The target was a copper-binding protein from Bacteroidota.

Target sequence: MLNARPVLVKTILAGAFLMFAGAANAQCRSFAKNKCVPELAPFKFNESFNAAQLAPGEEAEVKLTFYSGQEYRVKVCTHPILGEVNWKLVDENNKIVFESLADNPKPHFDLKAASTVPMKVVVWVPTRDTGDMVHVGCVAILMGFKE

Starting minibinder sequence: DNEMRIRGRGNPRVRRIREELEREFYRPFGQEALRRLERYRREGLSADEIEARIYRLEEEYFEEYQRELQQRLRQ

Backbone model:
Amino acid sequence: MLNARPVLVKTILAGAFLMFAGAANAQCRSFAKNKCVPELAPFKFNESFNAAQLAPGEEAEVKLTFYSGQEYRVKVCTHPILGEVNWKLVDENNKIVFESLADNPKPHFDLKAASTVPMKVVVWVPTRDTGDMVHVGCVAILMGFKE
Amino acid sequence: DNEMRIRGRGNPRVRRIREELEREFYRPFGQEALRRLERYRREGLSADEIEARIYRLEEEYFEEYQRELQQRLRQ
């Protein structure tokens, strides 16, 4: 009932909806924008905020299209509270093009597309000794390109 | 715009508690963000400066959410 609030709410609404609903995925978009996108340099971020909160044992994927003649950087970025994750880039035949494992993580994968191809980034969070703590955190799957 | 697809091999109890906490933190963050936005506009901050400050507020709420999540999981 924003309209039931006094003058305070009225002045805020004139500007923009910066009232993020507080969903965990909205928070992960902000994490990706502020902590992850700068690490794509010198590649320019493609403005697709593929980010979500993941827990141990969860898996996520994103389909990406790589256009012929273009150079790309693919990066999976995680909040430190989650720890390192596993991820891979697979082609349309499910052949592994690149893989980064949590016990030997790679910072990103760069490629130049010889033809226009769809691929998929798959992330899976290791199941760890969960003792007393379960760490849940943001994962972002980012793509950058060279102009 | 978020084309991530998540598959559940995760713990159903974690997912349920996570969903409960997302609802519980949703309104307080939104209310505080509105108060902060009004203040920053009066102070003359740019849109980019306001966004950075709201991001910091989101981090504070995420840390509190994370602490509460861990406590409920310990039961």
């Amino acid at each position: 009932m924003l309209n039931a609030r006094p003058v305070l709410v009225k002045t805020i609404l004139a500007g923009a909806f910066l009232m993020f609903a507080g969903a965990a995925n909205a928070q992960c978009r902000s994490f990706a924008k502020n902590k992850c996108v700068p690490e794509l340099a010198p590649f320019k971020f493609n403005e697709s905020f593929n980010a979500a909160q993941l827990a141990p044992g969860e898996e996520a994927e994103v389909k990406l299209t790589f256009y012929s003649g273009q150079e790309y950087r693919v990066k999976v970025c995680t909040h430190p509270i989650l720890g390192e994750v596993n991820w891979k880039l697979v082609d349309e035949n499910n052949k592994i093009v690149f893989e980064s494992l949590a016990d030997n993580p790679k910072p990103h994968f760069d490629l130049k597309a010889a033809s226009t191809v769809p691929m998929k980034v798959v992330v899976w969070v290791p199941t760890r000794d969960t003792g007393d703590m379960v760490h849940v955190g943001c994962v972002a799957i980012l793509m950058g390109f060279k102009e | 715009d978020n084309e991530m697809r998540i598959r559940g091999r995760g713990n159903p109890r974690v997912r349920r508690i996570r969903e409960e906490l997302e609802r519980e933190f949703y309104r307080p963050f939104g209310q505080e963000a509105l108060r902060r936005l009004e203040r920053y506009r009066r102070e003359g901050l740019s849109a980019d400066e306001i966004e950075a400050r709201i991001y910091r507020l989101e981090e504070e709420y995420f840390e509190e959410y994370q602490r509460e999540l861990q406590q409920r999981l310990r039961q």

All structures, and all gains, losses or ties in binding, were computed rather than measured.

## Step 1: Y55H and E58G

Both substitutions lay in the binder's second helix, where Y55 rested against target S30, N34 and K35, and E58 hydrogen-bonded to target S30. Together they made predicted binding weaker, so the starting design remained the reference, the best design so far. The variant could not be placed reliably on the target. Lost contacts or glycine's tendency to destabilize helices may have contributed.

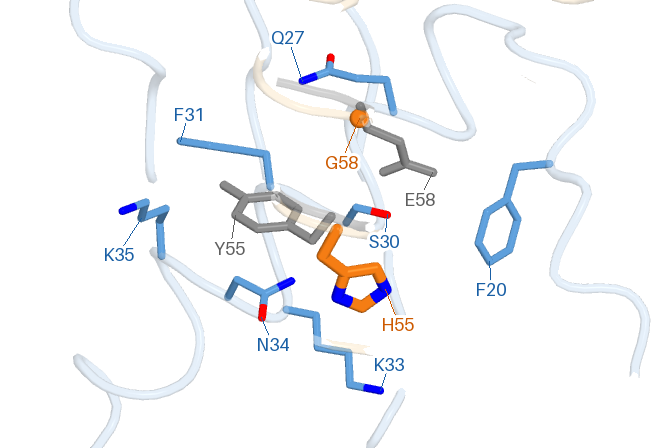
Binder Y55H and E58G, overlaid on the earlier pose near target S30, N34 and K35, with old side chains gray, new ones orange and target residues blue. Throughout, dashed lines are the polar contacts of just the one model drawn; some don't hold up in repeat predictions, and the text doesn't count them.

## Step 2: L34Y

L34, in the binder's first helix, only grazed target L2 and I12. In this binder, L34Y did not appreciably alter predicted binding and was not kept. The variant's placement was too uncertain to assign contacts to the tyrosine.

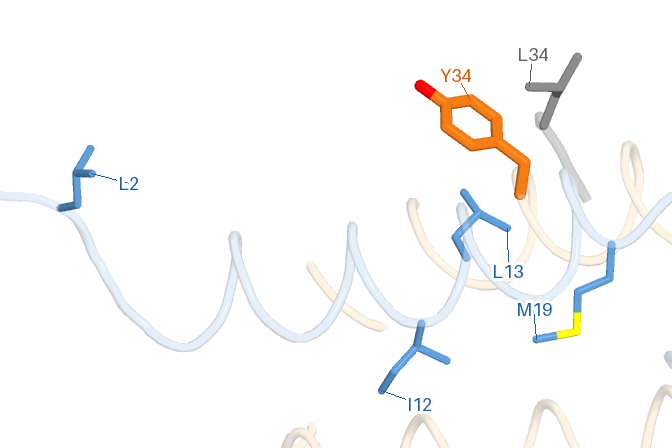
Binder L34Y near target L2, I12, L13 and M19.

## Step 3: R18M

Binder R18, in the first helix, formed a salt bridge with target E58. Introducing R18M gave a large improvement in predicted binding, and the variant became the reference. The methionine settled against target Q53, L54 and V136, and the pose shifted. Binder R7 and R9 gained contact with target E59, while binder R15 hydrogen-bonded to the backbone of target Q53. A flexible nonpolar side chain probably suited the leucine and valine surface better than a charged one.

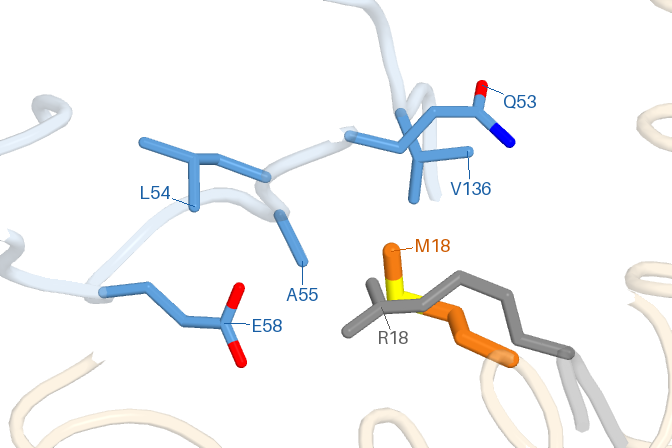
Binder R18M near target Q53, L54, E58 and V136.

## Step 4: Q66N

In the second helix, binder Q66 touched target I81 and hydrogen-bonded to the backbone of target V134 and V136. Q66N made predicted binding essentially no different and was not adopted. The shorter amide kept only the bond to V136, suggesting that the other contacts were dispensable or were offset by new ones elsewhere, at target Q27 and S30.

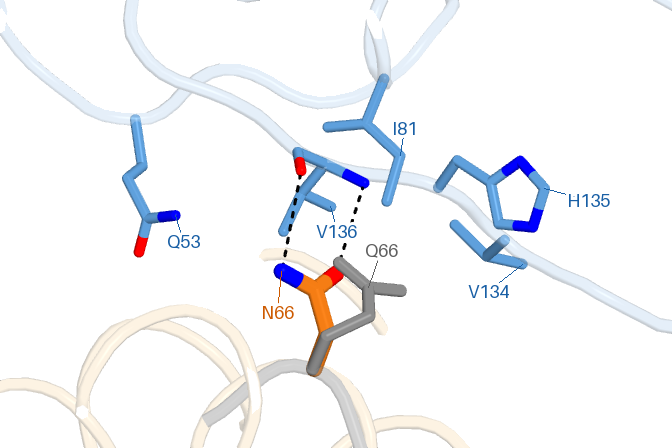
Binder Q66N near target I81, V134 and V136.

## Step 5: I6V

I6, on the binder's strand, lay against target L54. In this binder, I6V left predicted binding about the same, and the reference stood. Valine still reached L54, so isoleucine's extra carbon appeared unnecessary.

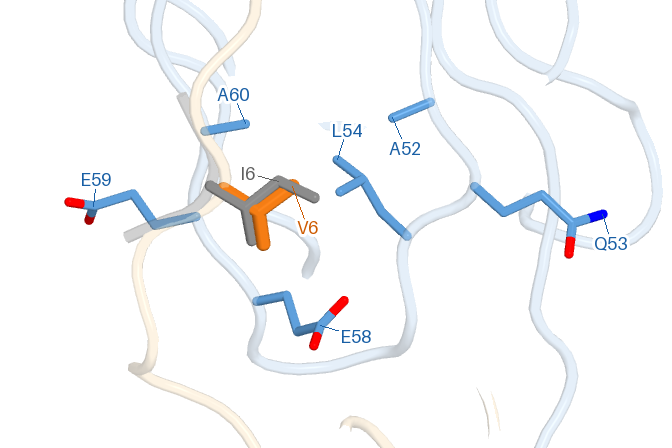
Binder I6V near target A52, L54 and A60.

## Step 6: D1A

The binder's N-terminal D1 made only glancing contact with target R29, F49 and N50. Introducing D1A produced no real shift in predicted binding, and it was set aside. Alanine likewise only brushed the target, consistent with a peripheral position.

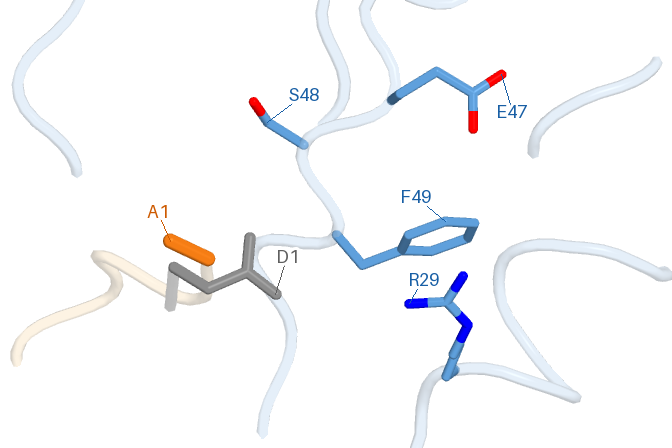
Binder D1A near target R29, S48 and F49.

## Step 7: R7K, A47L and Y55I

Binder R7 paired backbone to backbone with target E59 and formed a salt bridge with target E61. In the second helix, A47 had no stable contact, whereas Y55 lay against target S30, F31, N34 and K35. The three substitutions made predicted binding weaker and were discarded. Lysine preserved the arginine's interactions and leucine scarcely reached target V9, but isoleucine held none of the tyrosine's contacts. The hydrogen bond from binder E59 to target H79 also disappeared. Losing the tyrosine was the likeliest cause, although it was not tested alone.

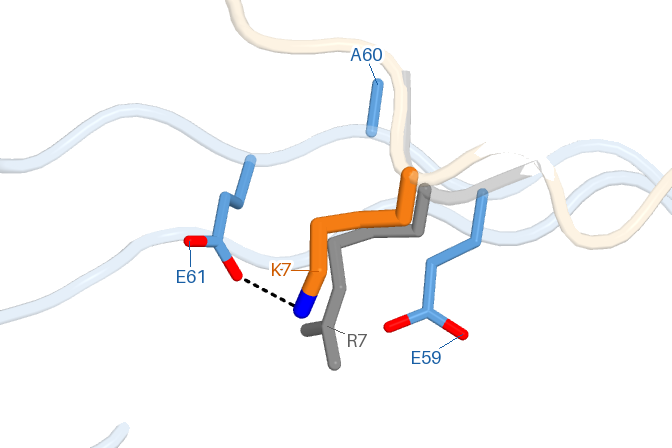
Binder R7K near target E59, A60 and E61.

## Step 8: I6V and E58F

Binder I6 touched target L54, while binder E58 contacted target Q27 and S30 and hydrogen-bonded to the backbone of target F31. In this binder, the pair did not noticeably alter predicted binding, and neither was retained. Valine again met L54, and the phenylalanine lay against target Q27, F31 and C138. The new ring packing may have been offset by the lost hydrogen bond and by contacts lost at binder F62 and Q70.

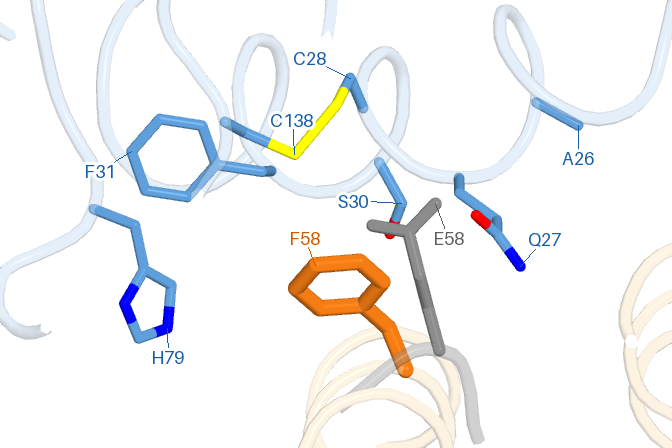
Binder E58F near target Q27, S30, F31 and C138.

## Step 9: R7S and Y55S

Binder R7 engaged target E59 and E61, and binder Y55 covered target S30, F31, N34 and K35. Introducing serine at both positions brought a decline in predicted binding, leaving the reference unchanged. S7 kept the backbone pairing but lost the packing and salt bridge, and S55 hardly reached target N34. The salt bridge between binder E51 and target K33 was also lost. Serine was probably too small to replace one or both residues.

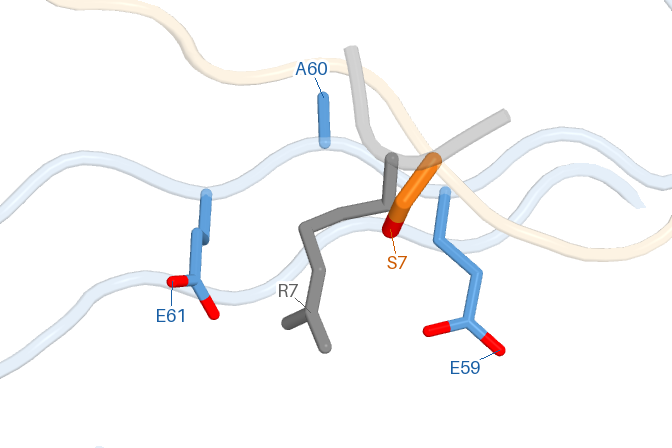
Binder R7S near target E59, A60 and E61.

## Step 10: N2A and I54Y

N2, in the binder's N-terminal loop, hydrogen-bonded to the backbone of target A51, and I54, in its second helix, touched target M19. These substitutions made predicted binding weaker and were dropped. Alanine could not supply the side-chain hydrogen bond, and neighbouring binder E3 lost its bond to target N50. The tyrosine reached target I12 and hydrogen-bonded to target S30, which binder Y55 no longer touched. Either a loosened N-terminus or rearrangement around the larger ring could have been responsible.

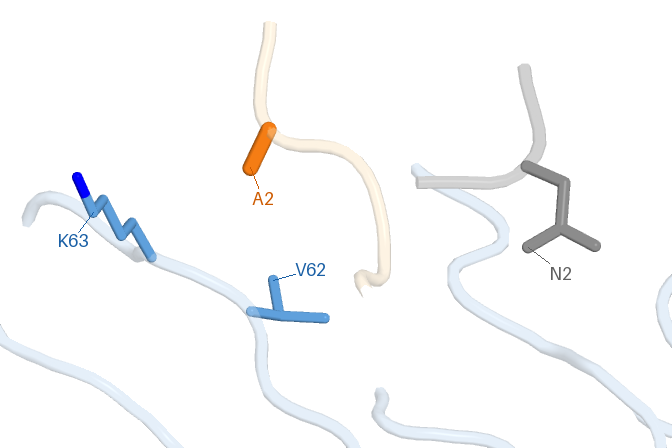
Binder N2A near target V62 and K63, with the old binder overlaid on the new pose.

## Step 11: F62V

Binder F62 projected from the second helix onto target Q27, C28, Q53 and C138. In this binder, F62V reduced predicted binding and was not kept. Valine retained only the contact with Q27. It was probably too short to fill the site, and its β-branched shape is also less favorable in a helix.

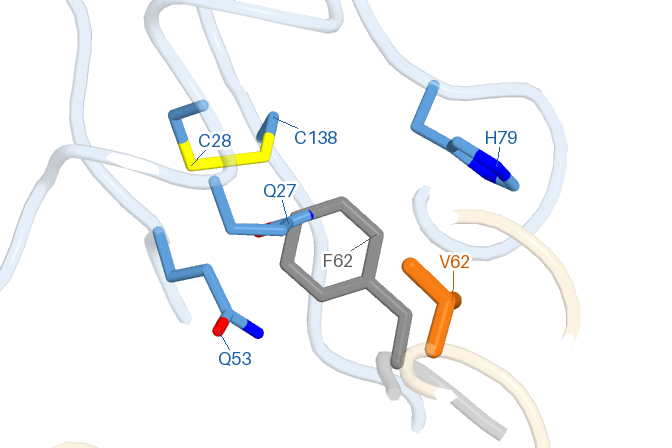
Binder F62V near target Q27, C28, Q53 and C138.

## Step 12: Y26D and F62L

Binder Y26, in the first helix, touched target A23 and hydrogen-bonded to the backbone of target F20, while binder F62 contacted target Q27, C28, Q53 and C138. Introducing both substitutions gave an improvement in predicted binding, and this variant became the reference. The aspartate only skimmed target A24, N25 and Q27. Leucine, unlike valine, still reached target Q53 and C138, perhaps because it is longer. The contacts did not explain the gain, however, and neither substitution could be credited alone.

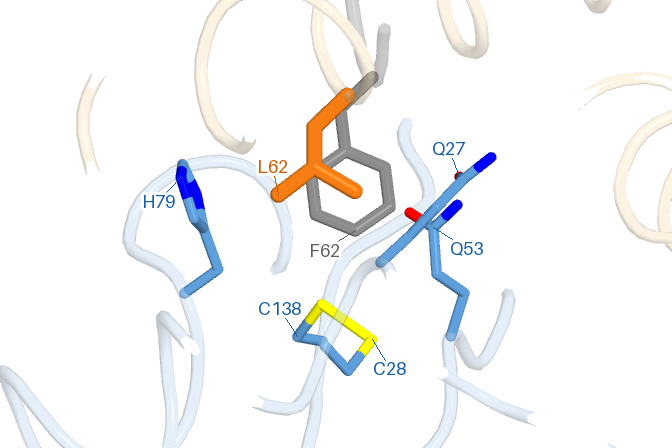
Binder F62L near target Q27, Q53, H79 and C138.

## Step 13: E3S, I6N and Q31F

The backbone of binder E3 hydrogen-bonded to target N50, binder I6 touched target L54, and Q31 in the first helix had no persistent partner. The three substitutions made predicted binding essentially no different and were not carried forward. Serine added a hydrogen bond to target N50, asparagine exchanged the L54 contact for a hydrogen bond to target E58, and phenylalanine remained unengaged. The polar gains may have balanced the lost packing.

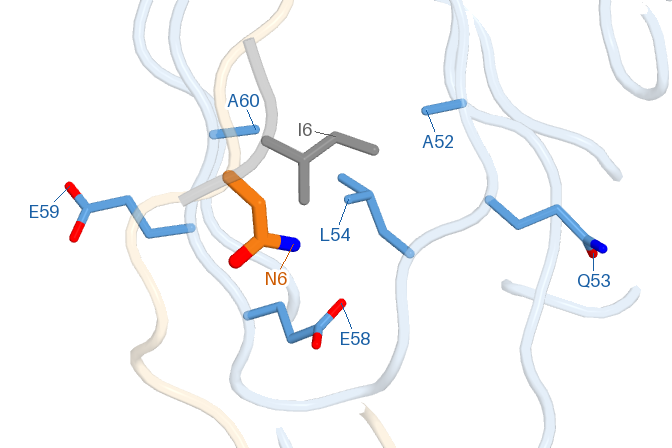
Binder I6N near target L54, E58 and A60.

## Step 14: E58F, Q66N and Q70N

All three positions lay in the binder's second helix. E58 touched target C28 and S30 and hydrogen-bonded to the target backbone from R29 to F31. Q66 contacted target I81, V134 and V136, and Q70 contacted target M133 and V134. In this binder, the combination boosted predicted binding and became the reference.

F58 sat among target Q27, F31, H79 and C138, while N66 and N70 kept hydrogen bonds to the backbone of target V136 and V134, respectively. Binder D26 gained bonds to the backbone of target N25 and A26. Since E58F and Q66N had appeared earlier in neutral variants, the gain may have depended on Q70N, on the combination, or on the presence of binder D26 and L62.

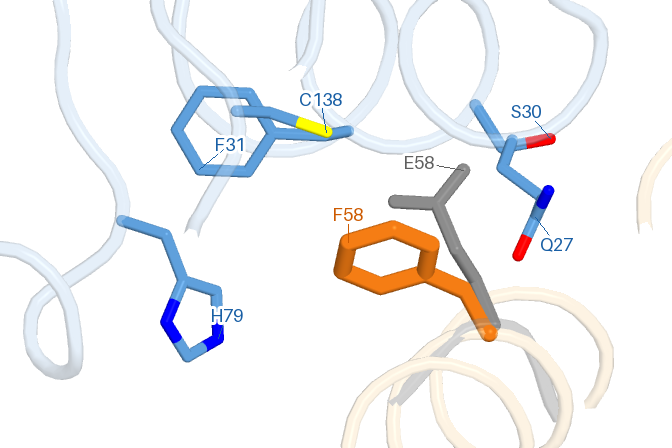
Binder E58F near target Q27, F31, H79 and C138, with the old binder overlaid on the new pose.

## Step 15: R9H

R9, in the loop after the binder's strand, lay against target E59 and formed a salt bridge with it. Introducing R9H produced no clear shift in predicted binding, so the reference stood. Histidine kept the packing without the salt bridge, suggesting that this charge pair contributed little.

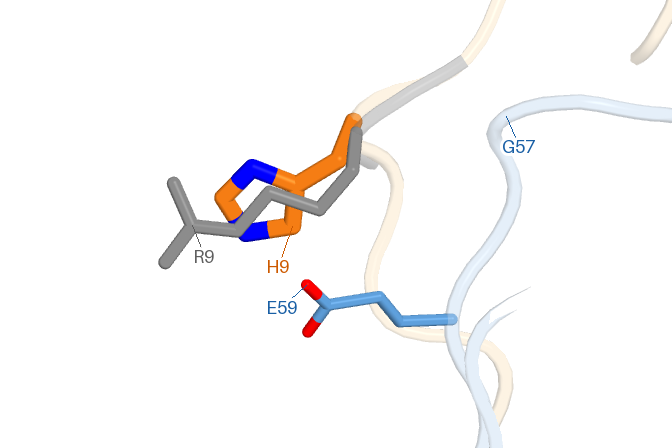
Binder R9H near target G57 and E59.

## Step 16: N2G and L69Q

Binder N2 hydrogen-bonded to the backbone of target A51, and L69, late in the second helix, rested on target V136. The substitutions made predicted binding far weaker and were rejected. No dependable model of the complex emerged. Glycine may have freed the N-terminal loop, and glutamine may have put a polar group against a nonpolar valine, but their effects could not be separated.

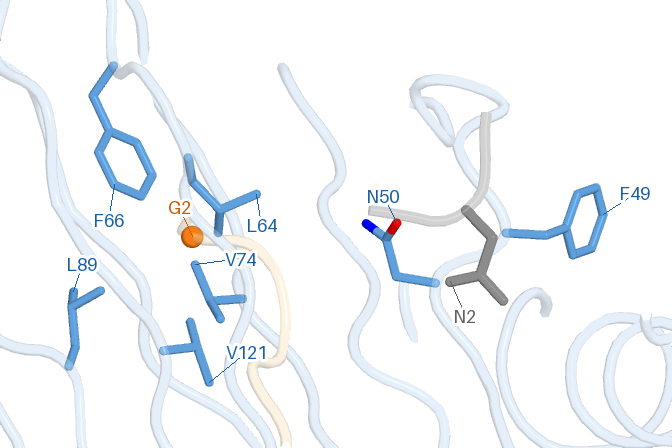
Binder N2G, overlaid on the earlier pose near target F49, N50 and L64.

## Step 17: M18R, D26E and F58D

Binder M18 lay against target Q53, L54, A55 and V136. Binder D26 hydrogen-bonded to the target backbone from N25 to Q27, and binder F58 touched target Q27, F31, H79 and C138. In this binder, the three substitutions reduced predicted binding and were not kept.

Arginine regained its salt bridge with target E58 but lost the contacts with L54 and A55, and binder R15 lost its own bridge to that glutamate. E26 moved to target M19, G22 and A23, while D58 contacted only target Q27 and S30. Reduced nonpolar packing was a plausible cause, in line with step 3, although any of the three could have contributed.

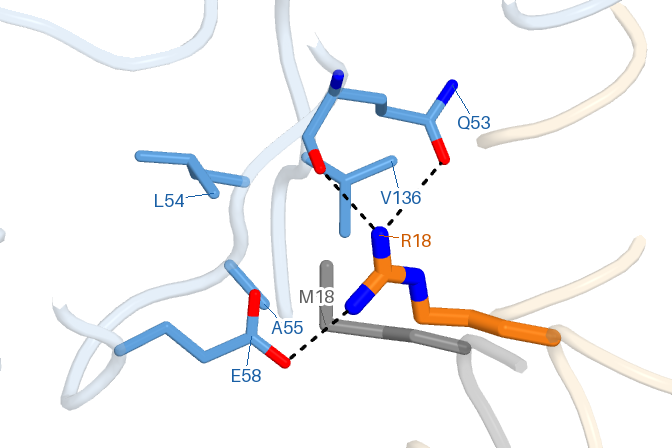
Binder M18R near target Q53, L54, E58 and V136.

## Final design

The best design was the reference established in step 14. It carried R18M, Y26D, E58F, F62L, Q66N and Q70N, and was predicted to bind far better than the starting design, through a confidently modelled interface.

Final sequence: DNEMRIRGRGNPRVRRIMEELEREFDRPFGQEALRRLERYRREGLSADEIEARIYRLFEEYLEEYNRELNQRLRQ

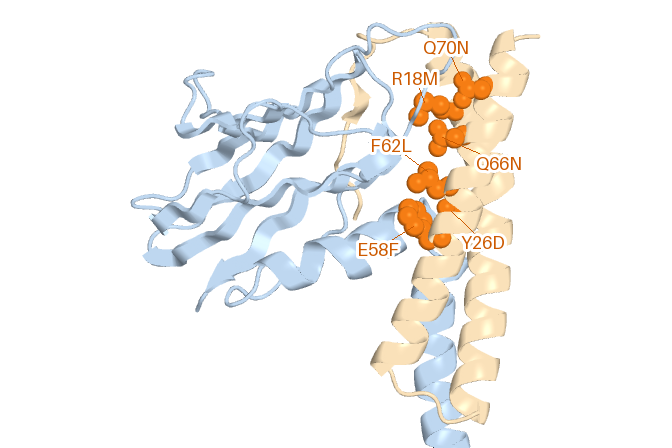
The final complex, with the target pale blue, the binder pale orange and side chains that differ from the start as orange spheres.

## What the predictions favored

The clearest preference was for a nonpolar side chain at binder position 18, where methionine covered target Q53, L54, A55 and V136. Nearby, binder R5 and R7 paired through their backbones with target E61 and E59, and binder M4 lay on a nonpolar patch including target V62 and I141.

Along the second helix, the favored design placed aromatic Y55 and F58 around target F31, leucine at 62 against target H79, and L69 on target V136. Short polar side chains at binder positions 26, 66 and 70 hydrogen-bonded to the target backbone. The support for these choices came from contacts and combined substitutions. Binder positions 1, 6 and 9 tolerated the replacements tried.

The predictions argued directly against arginine at binder position 18 and valine at 62. Every variant that replaced binder N2, Y55 or L69 also fared worse, though always alongside other changes, so the safer choice was to keep the amide at 2, the tyrosine at 55 and a nonpolar side chain at 69.